# Minibinder substitutions against the ferric uptake regulation protein

The target is the ferric uptake regulation protein from Betaproteobacteria.

Target sequence: MRPAPMDARERDSRDPALSATGLRLTQPRLRILEIFRDSPVRHLSAEDVHRRALELGLDIGLPTVYRVLGQFEQARLLLRSQLEGLRAVYELNPGDHHDHLVCVRCGRVEEFADAQIEARQEAVARQRGFELQHHRLALFGLCADCARLPREGGPQD

Starting binder: RSPVEIFKQFNPKADGNLDEDDEEALRAMFRSFPPAELREFFARPEYRGLYEKFKDEFAYYLQ

Predicted starting complex, target first:
């Protein structure tokens, strides 16, 4: 008998984020993604990932680590960063929908994602013959705390 | 660990052939190195075969 709730069906899906990329669910891919998700350090090099795999007793060689990191970068599951003169590091991609709300008074930054905004951006790009690859959106205004403050008015010195 | 030490862990077959998975992994490895390390690695005579295989892909960085 299968469990009745929708959570039970999600439990049968081994990794929805990885599945959404179109890559097959292999043990090395699943375990490497877990390393990033469980890591207290946000940016990991290929050697960091391999060392962690060895610490966990995983049978994953360094060539496999490089191959999987490259595949995850191409699928945009990971972001690759490389400072001049240094080796590349990787981090989980928070998703294409991490836009920002910025308070112009106090500087608070809140992240958001909205599927309707995303769909409209893609439609605009397509209507003009573009293949949209990335976007960045920042909305500026007042946060709830600052919006409750009295407006500063009157002449300035 | 140097690029040579990392490359040695790829441990190619006895005849030195690279399959498609090895090439994909090497491509990702080379992409992880800064240009100075790539230049040093490919300057070594023992890696001329690899240089010829990848030179068009990394030519800008290997000038």

Every structure and binding outcome here comes from computational prediction, not measurement.

## Helices 1 and 2 against the target surface

The first mutant carries M29→Y in binder helix 2, where the methionine rests against target Y66. It scores far below the starting design, which remains the incumbent. The tyrosine still touches Y66, but binder I6 no longer does, so a rigid ring may fit poorly where a flexible chain sat.

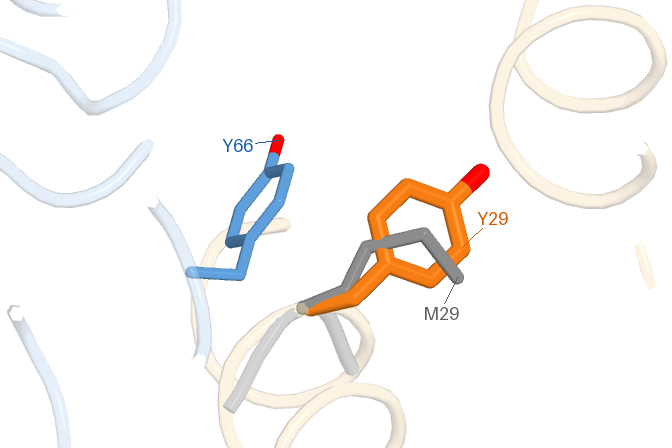
M29→Y beside target Y66, with the old side chain gray, the new one orange and the target blue. Here and below, any dashes link polar atoms that lie close in one sampled model; the discussion ignores those that don't recur across predictions.

R31→K, also in helix 2, replaces an arginine that forms a salt bridge with target E73 and a backbone hydrogen bond with target R80, whose like charge lies close by. The substitution is predicted to be neutral and is not kept. Lysine retains the backbone bond but loses the bridge, suggesting that the bridge contributes little.

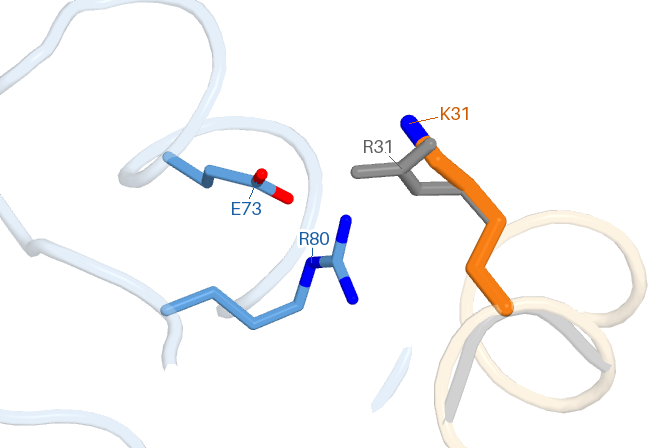
R31→K with target E73 and R80.

In helix 1, Q9→I alters a residue that only grazes target H50, L62 and P63. Predicted affinity is essentially unchanged, and the incumbent stays. Isoleucine settles against L62 and P63, a reasonable hydrophobic match that brings no evident gain.

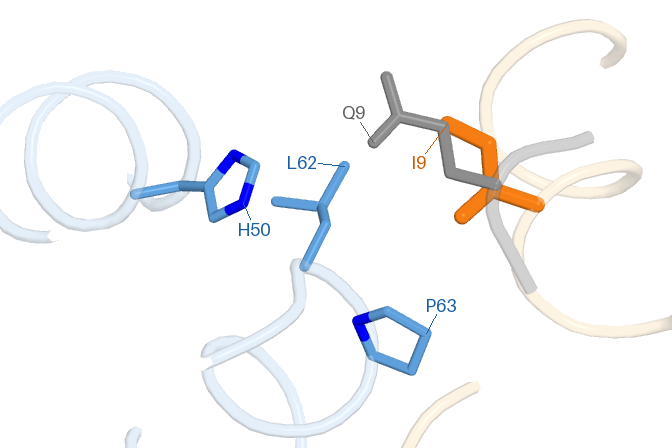
Q9→I with target H50, L62 and P63.

Binder A25, in helix 2, nestles against target P63 and R67. The A25→N mutant scores far below the incumbent. Asparagine touches R67 but not P63, and binder E24 loses its packing against target Q71, although binder D21 gains a salt bridge to R67. The site is probably too tight for the larger side chain.

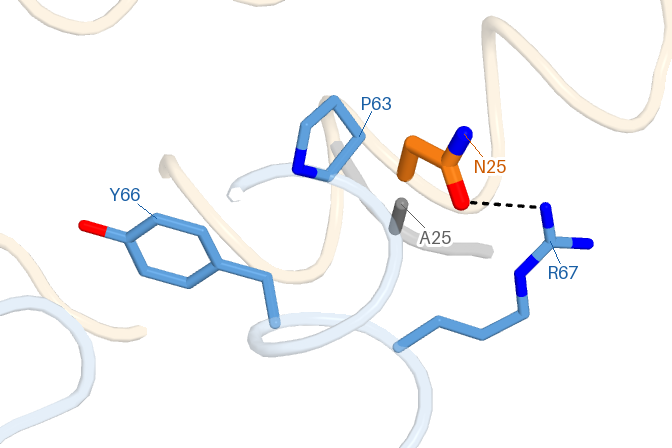
A25→N with target P63, Y66 and R67.

A25→D puts a negative charge at the same spot against target P63 and R67. It is predicted to diminish binding, though less severely than asparagine. Aspartate forms a salt bridge with R67, but the P63 contact goes, binder D21 and E24 come away from R67, and E24 loses its hydrogen bond to target Q71. Charge pairing apparently cannot make up for the extra bulk.

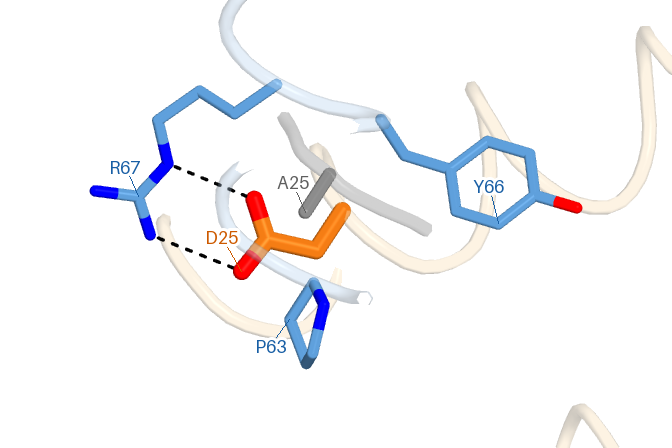
A25→D with target P63, Y66 and R67.

M29→S shortens the binder side chain that lies against target Y66. Predicted affinity is lower. Serine still reaches Y66, and binder Q9 gains contact with target P63, as D21 and D22 do with target R67, while the binder's R31 bridge to target E73 disappears. With tyrosine also disfavored, position 29 seems to need methionine's combination of nonpolar surface and flexibility.

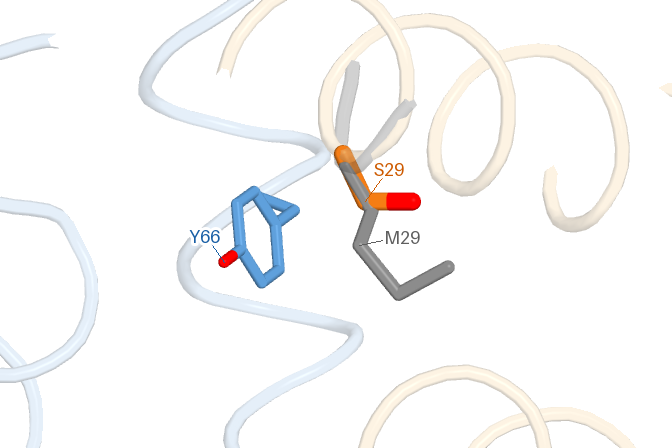
M29→S beside target Y66.

With A25→S, the binder methyl group facing target P63 and R67 acquires a hydroxyl. This mutant scores level with the incumbent, so alanine stays. Serine keeps the P63 contact and hydrogen-bonds to both the P63 backbone and R67. Size looks like the main constraint, since a polar residue is tolerated when it is small.

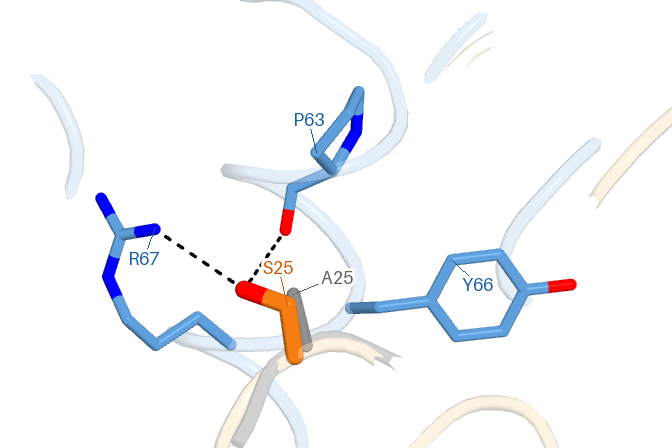
A25→S with target P63, Y66 and R67.

## The loops following helices 1 and 2

Binder F33, just after helix 2, lies against target R87 and makes a backbone hydrogen bond with target Q82. F33→N is predicted to be strongly deleterious. Asparagine hydrogen-bonds to R87, but both original contacts are lost. The ring probably offers the arginine a broad surface while holding the loop in position for Q82.

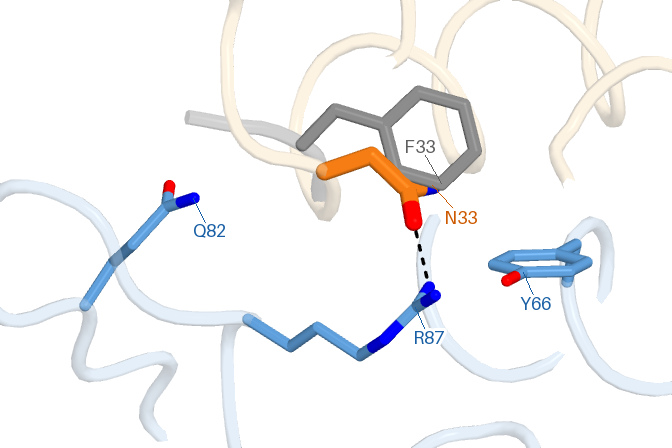
F33→N with target Y66, Q82 and R87.

P12→F changes a residue in the loop after helix 1 that has no consistent contact with the target. The substitution is predicted to boost binding, and this mutant becomes the incumbent. F12 lies against target P63 and binder F10 now reaches target L62, although binder A25 loses touch with target R67. Aromatic rings stack well on proline, so the gain plausibly comes from covering more of this nonpolar patch.

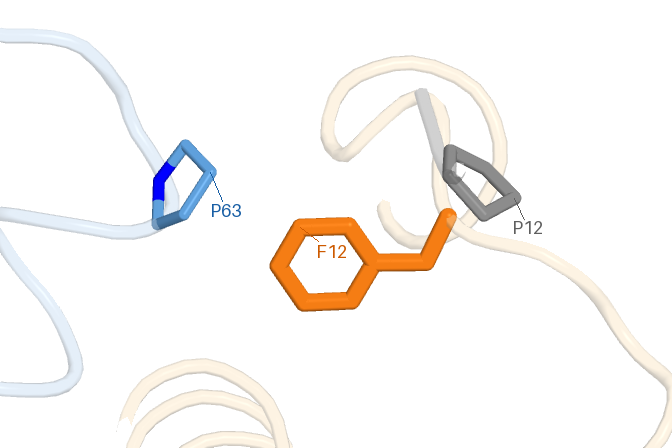
P12→F beside target P63.

## The contacts around target R67, E73 and Y66

On the F12 background, E24→D shortens a helix 2 residue that leans on target R67 and Q71 and hydrogen-bonds to the latter. Predicted affinity falls below the incumbent's. Aspartate makes no lasting target contact. Binder A25 regains R67, but in helix 1, I6 lets go of target E47, and Q9 and F10 of target L62. The charge is the same, so glutamate's reach is probably what counts.

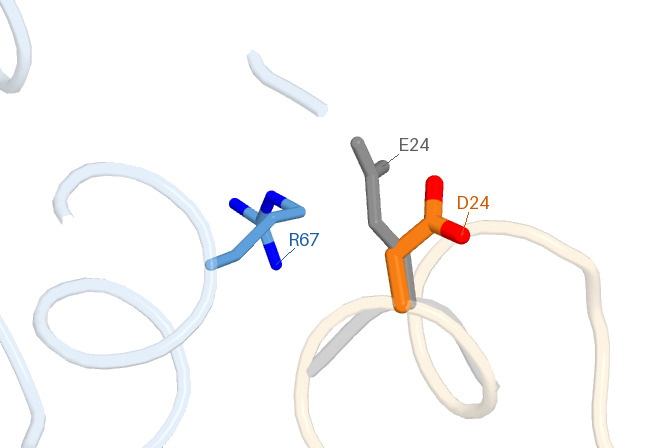
E24→D near target R67, with the old binder laid onto the new pose.

R31→Y removes the binder charge that pairs with target E73 and sits near target R80. The mutant scores about the same as the incumbent and is set aside. The backbone bond to R80 survives, and binder Y61 gains a hydrogen bond to target Q82. Losing an attraction and a repulsion together may roughly cancel out.

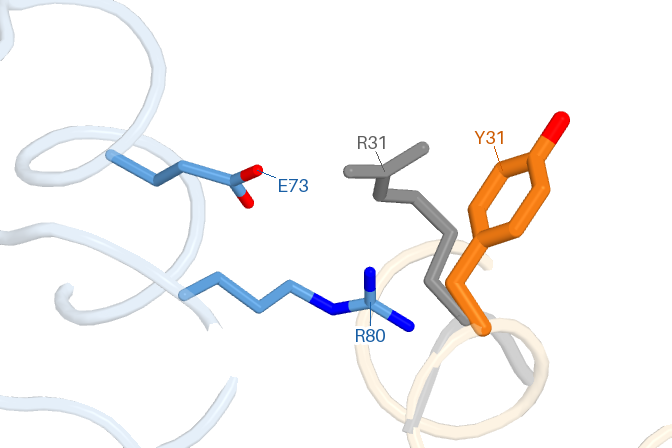
R31→Y with target E73 and R80.

Binder I6, in helix 1, touches target E47 and Y66 in the incumbent. For I6→P, predicted affinity is much lower. Proline only brushes E47, L62 and Y66; binder R1 loses its salt bridge to E47, and binder F10 leaves L62 and Y66. New contacts from binder A25 and Y61 do not compensate. Proline lacks the backbone NH that a helix uses for hydrogen bonding, so it likely distorts helix 1 and displaces its neighbors.

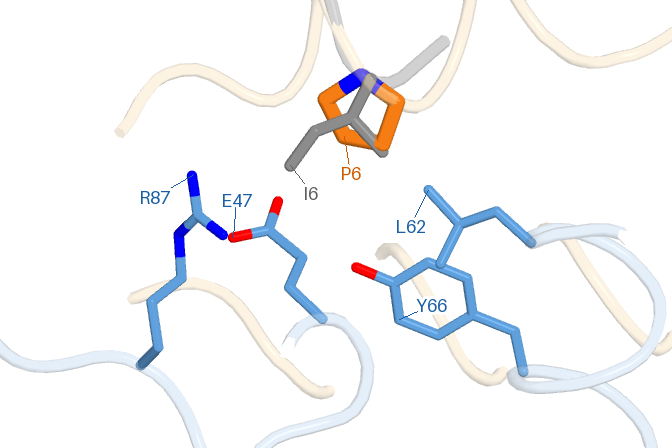
I6→P with target E47, L62, Y66 and R87.

M29→Y returns, now with F12 present, again replacing the methionine against target Y66. It is predicted to be deleterious, though less so than before. Once more the tyrosine touches Y66 while binder I6 loses it, consistent with a poor fit for the ring.

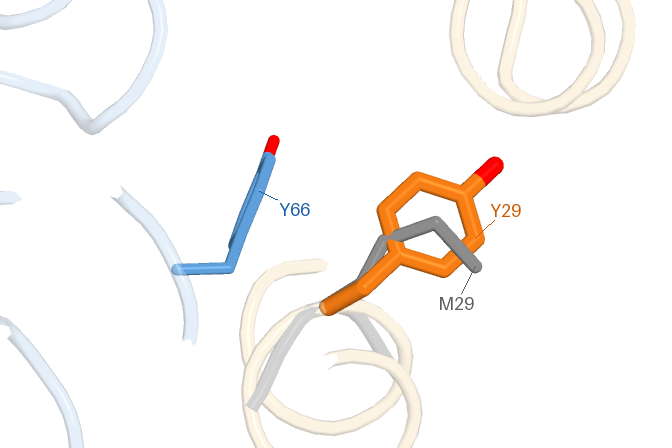
M29→Y beside target Y66, in the F12 background.

## Around target R87 and along helix 2

E37→I, in binder helix 3, replaces a glutamate that is salt-bridged to target R87. The predicted effect is neutral, and the incumbent stands. Isoleucine makes no persistent target contact. Binder S32 picks up hydrogen bonds to R87, perhaps offsetting the lost bridge, while binder R1 loses its backbone bond there. Binder I6 also leaves target E47 and Y66, so the loss of its Y66 contact is unlikely to explain the M29→Y results alone.

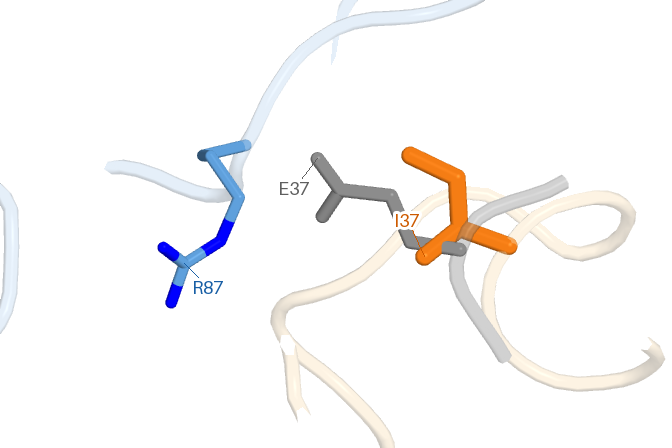
E37→I near target R87.

F33→Y adds a hydroxyl to the binder ring that lies on target R87, beside the backbone bond to target Q82. This mutant scores below the incumbent. Both contacts persist and binder I6 gains target L62, but binder P34 slips off R87. The hydroxyl may nudge the loop out of place, which suggests that an aromatic ring alone is not enough.

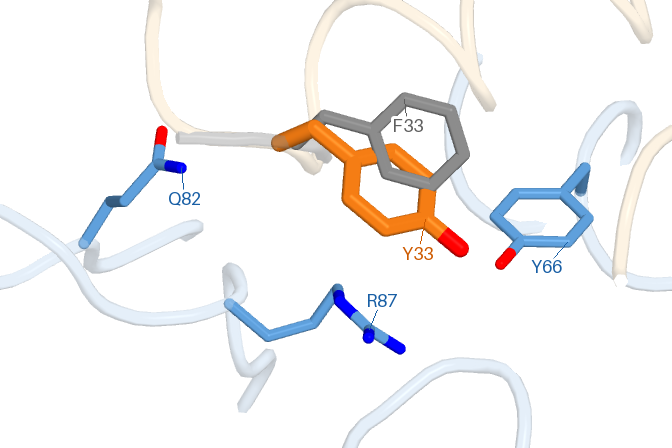
F33→Y with target Y66, Q82 and R87.

R31→K is tried with F12 in place, at the binder position that bridges to target E73 and bonds through the backbone to target R80. Predicted affinity again holds steady, and arginine stays. This time lysine keeps the salt bridge as well as the backbone bond. The outcome is the same with or without the bridge, which supports a minor role for it.

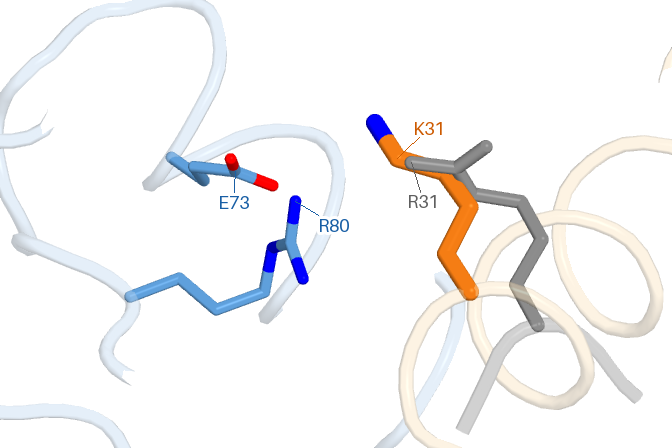
R31→K with target E73 and R80, in the F12 background.

L26→V trims a helix 2 residue that has no regular contact with the target. The substitution is predicted to be beneficial and is carried into a new incumbent. Valine stays clear of the target too, while neighboring binder A25 regains target R67. That contact also returned in E24→D and I6→P, so it hardly explains the gain; a shift in the binder's internal packing is one possibility.

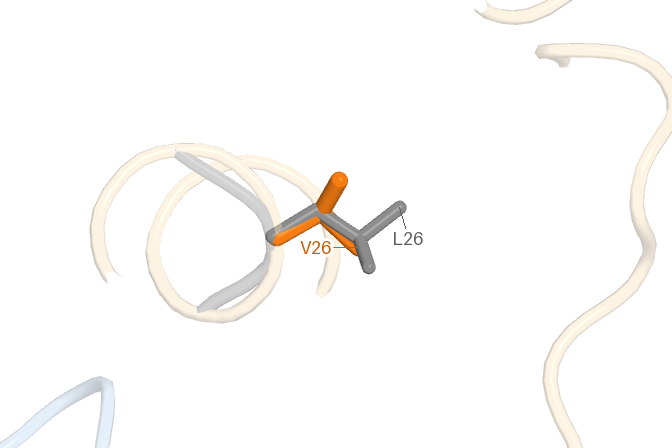
L26→V, with no target residue close enough to be drawn.

## The resulting interface

The best design overall combines P12→F and L26→V. It scores far above the starting binder, and its interface is predicted with confidence.

Final binder: RSPVEIFKQFNFKADGNLDEDDEEAVRAMFRSFPPAELREFFARPEYRGLYEKFKDEFAYYLQ

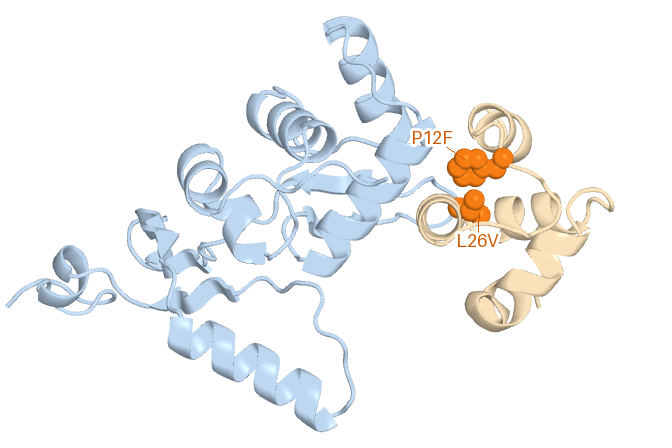
The final complex, with the target pale blue, the binder pale orange and the side chains that differ from the start as orange spheres.

The predictions favor nonpolar cover for target L62, P63 and Y66, supplied by binder I6, F10, F12, A28 and M29. They prefer phenylalanine to proline at 12, and methionine to tyrosine or serine at 29. Against target P63 and R67, binder position 25 should stay as small as alanine or serine. Position 24 does better with glutamate, which reaches target R67 and Q71, than with aspartate. Binder D21 and D22 also attend R67 in the final model, though neither was varied.

At target Q82 and R87, the predictions favor phenylalanine at binder position 33, within a stretch whose backbone bonds to the target. Away from the contact surface, valine is preferred to leucine at 26. Binder positions 9, 31 and 37 tolerate the substitutions tried, and the salt bridges from 31 and 37 each appear dispensable. The changes to avoid are proline at 6, asparagine or aspartate at 25, and asparagine or tyrosine at 33: a new salt bridge or hydrogen bond is not predicted to repay the loss of a close fit.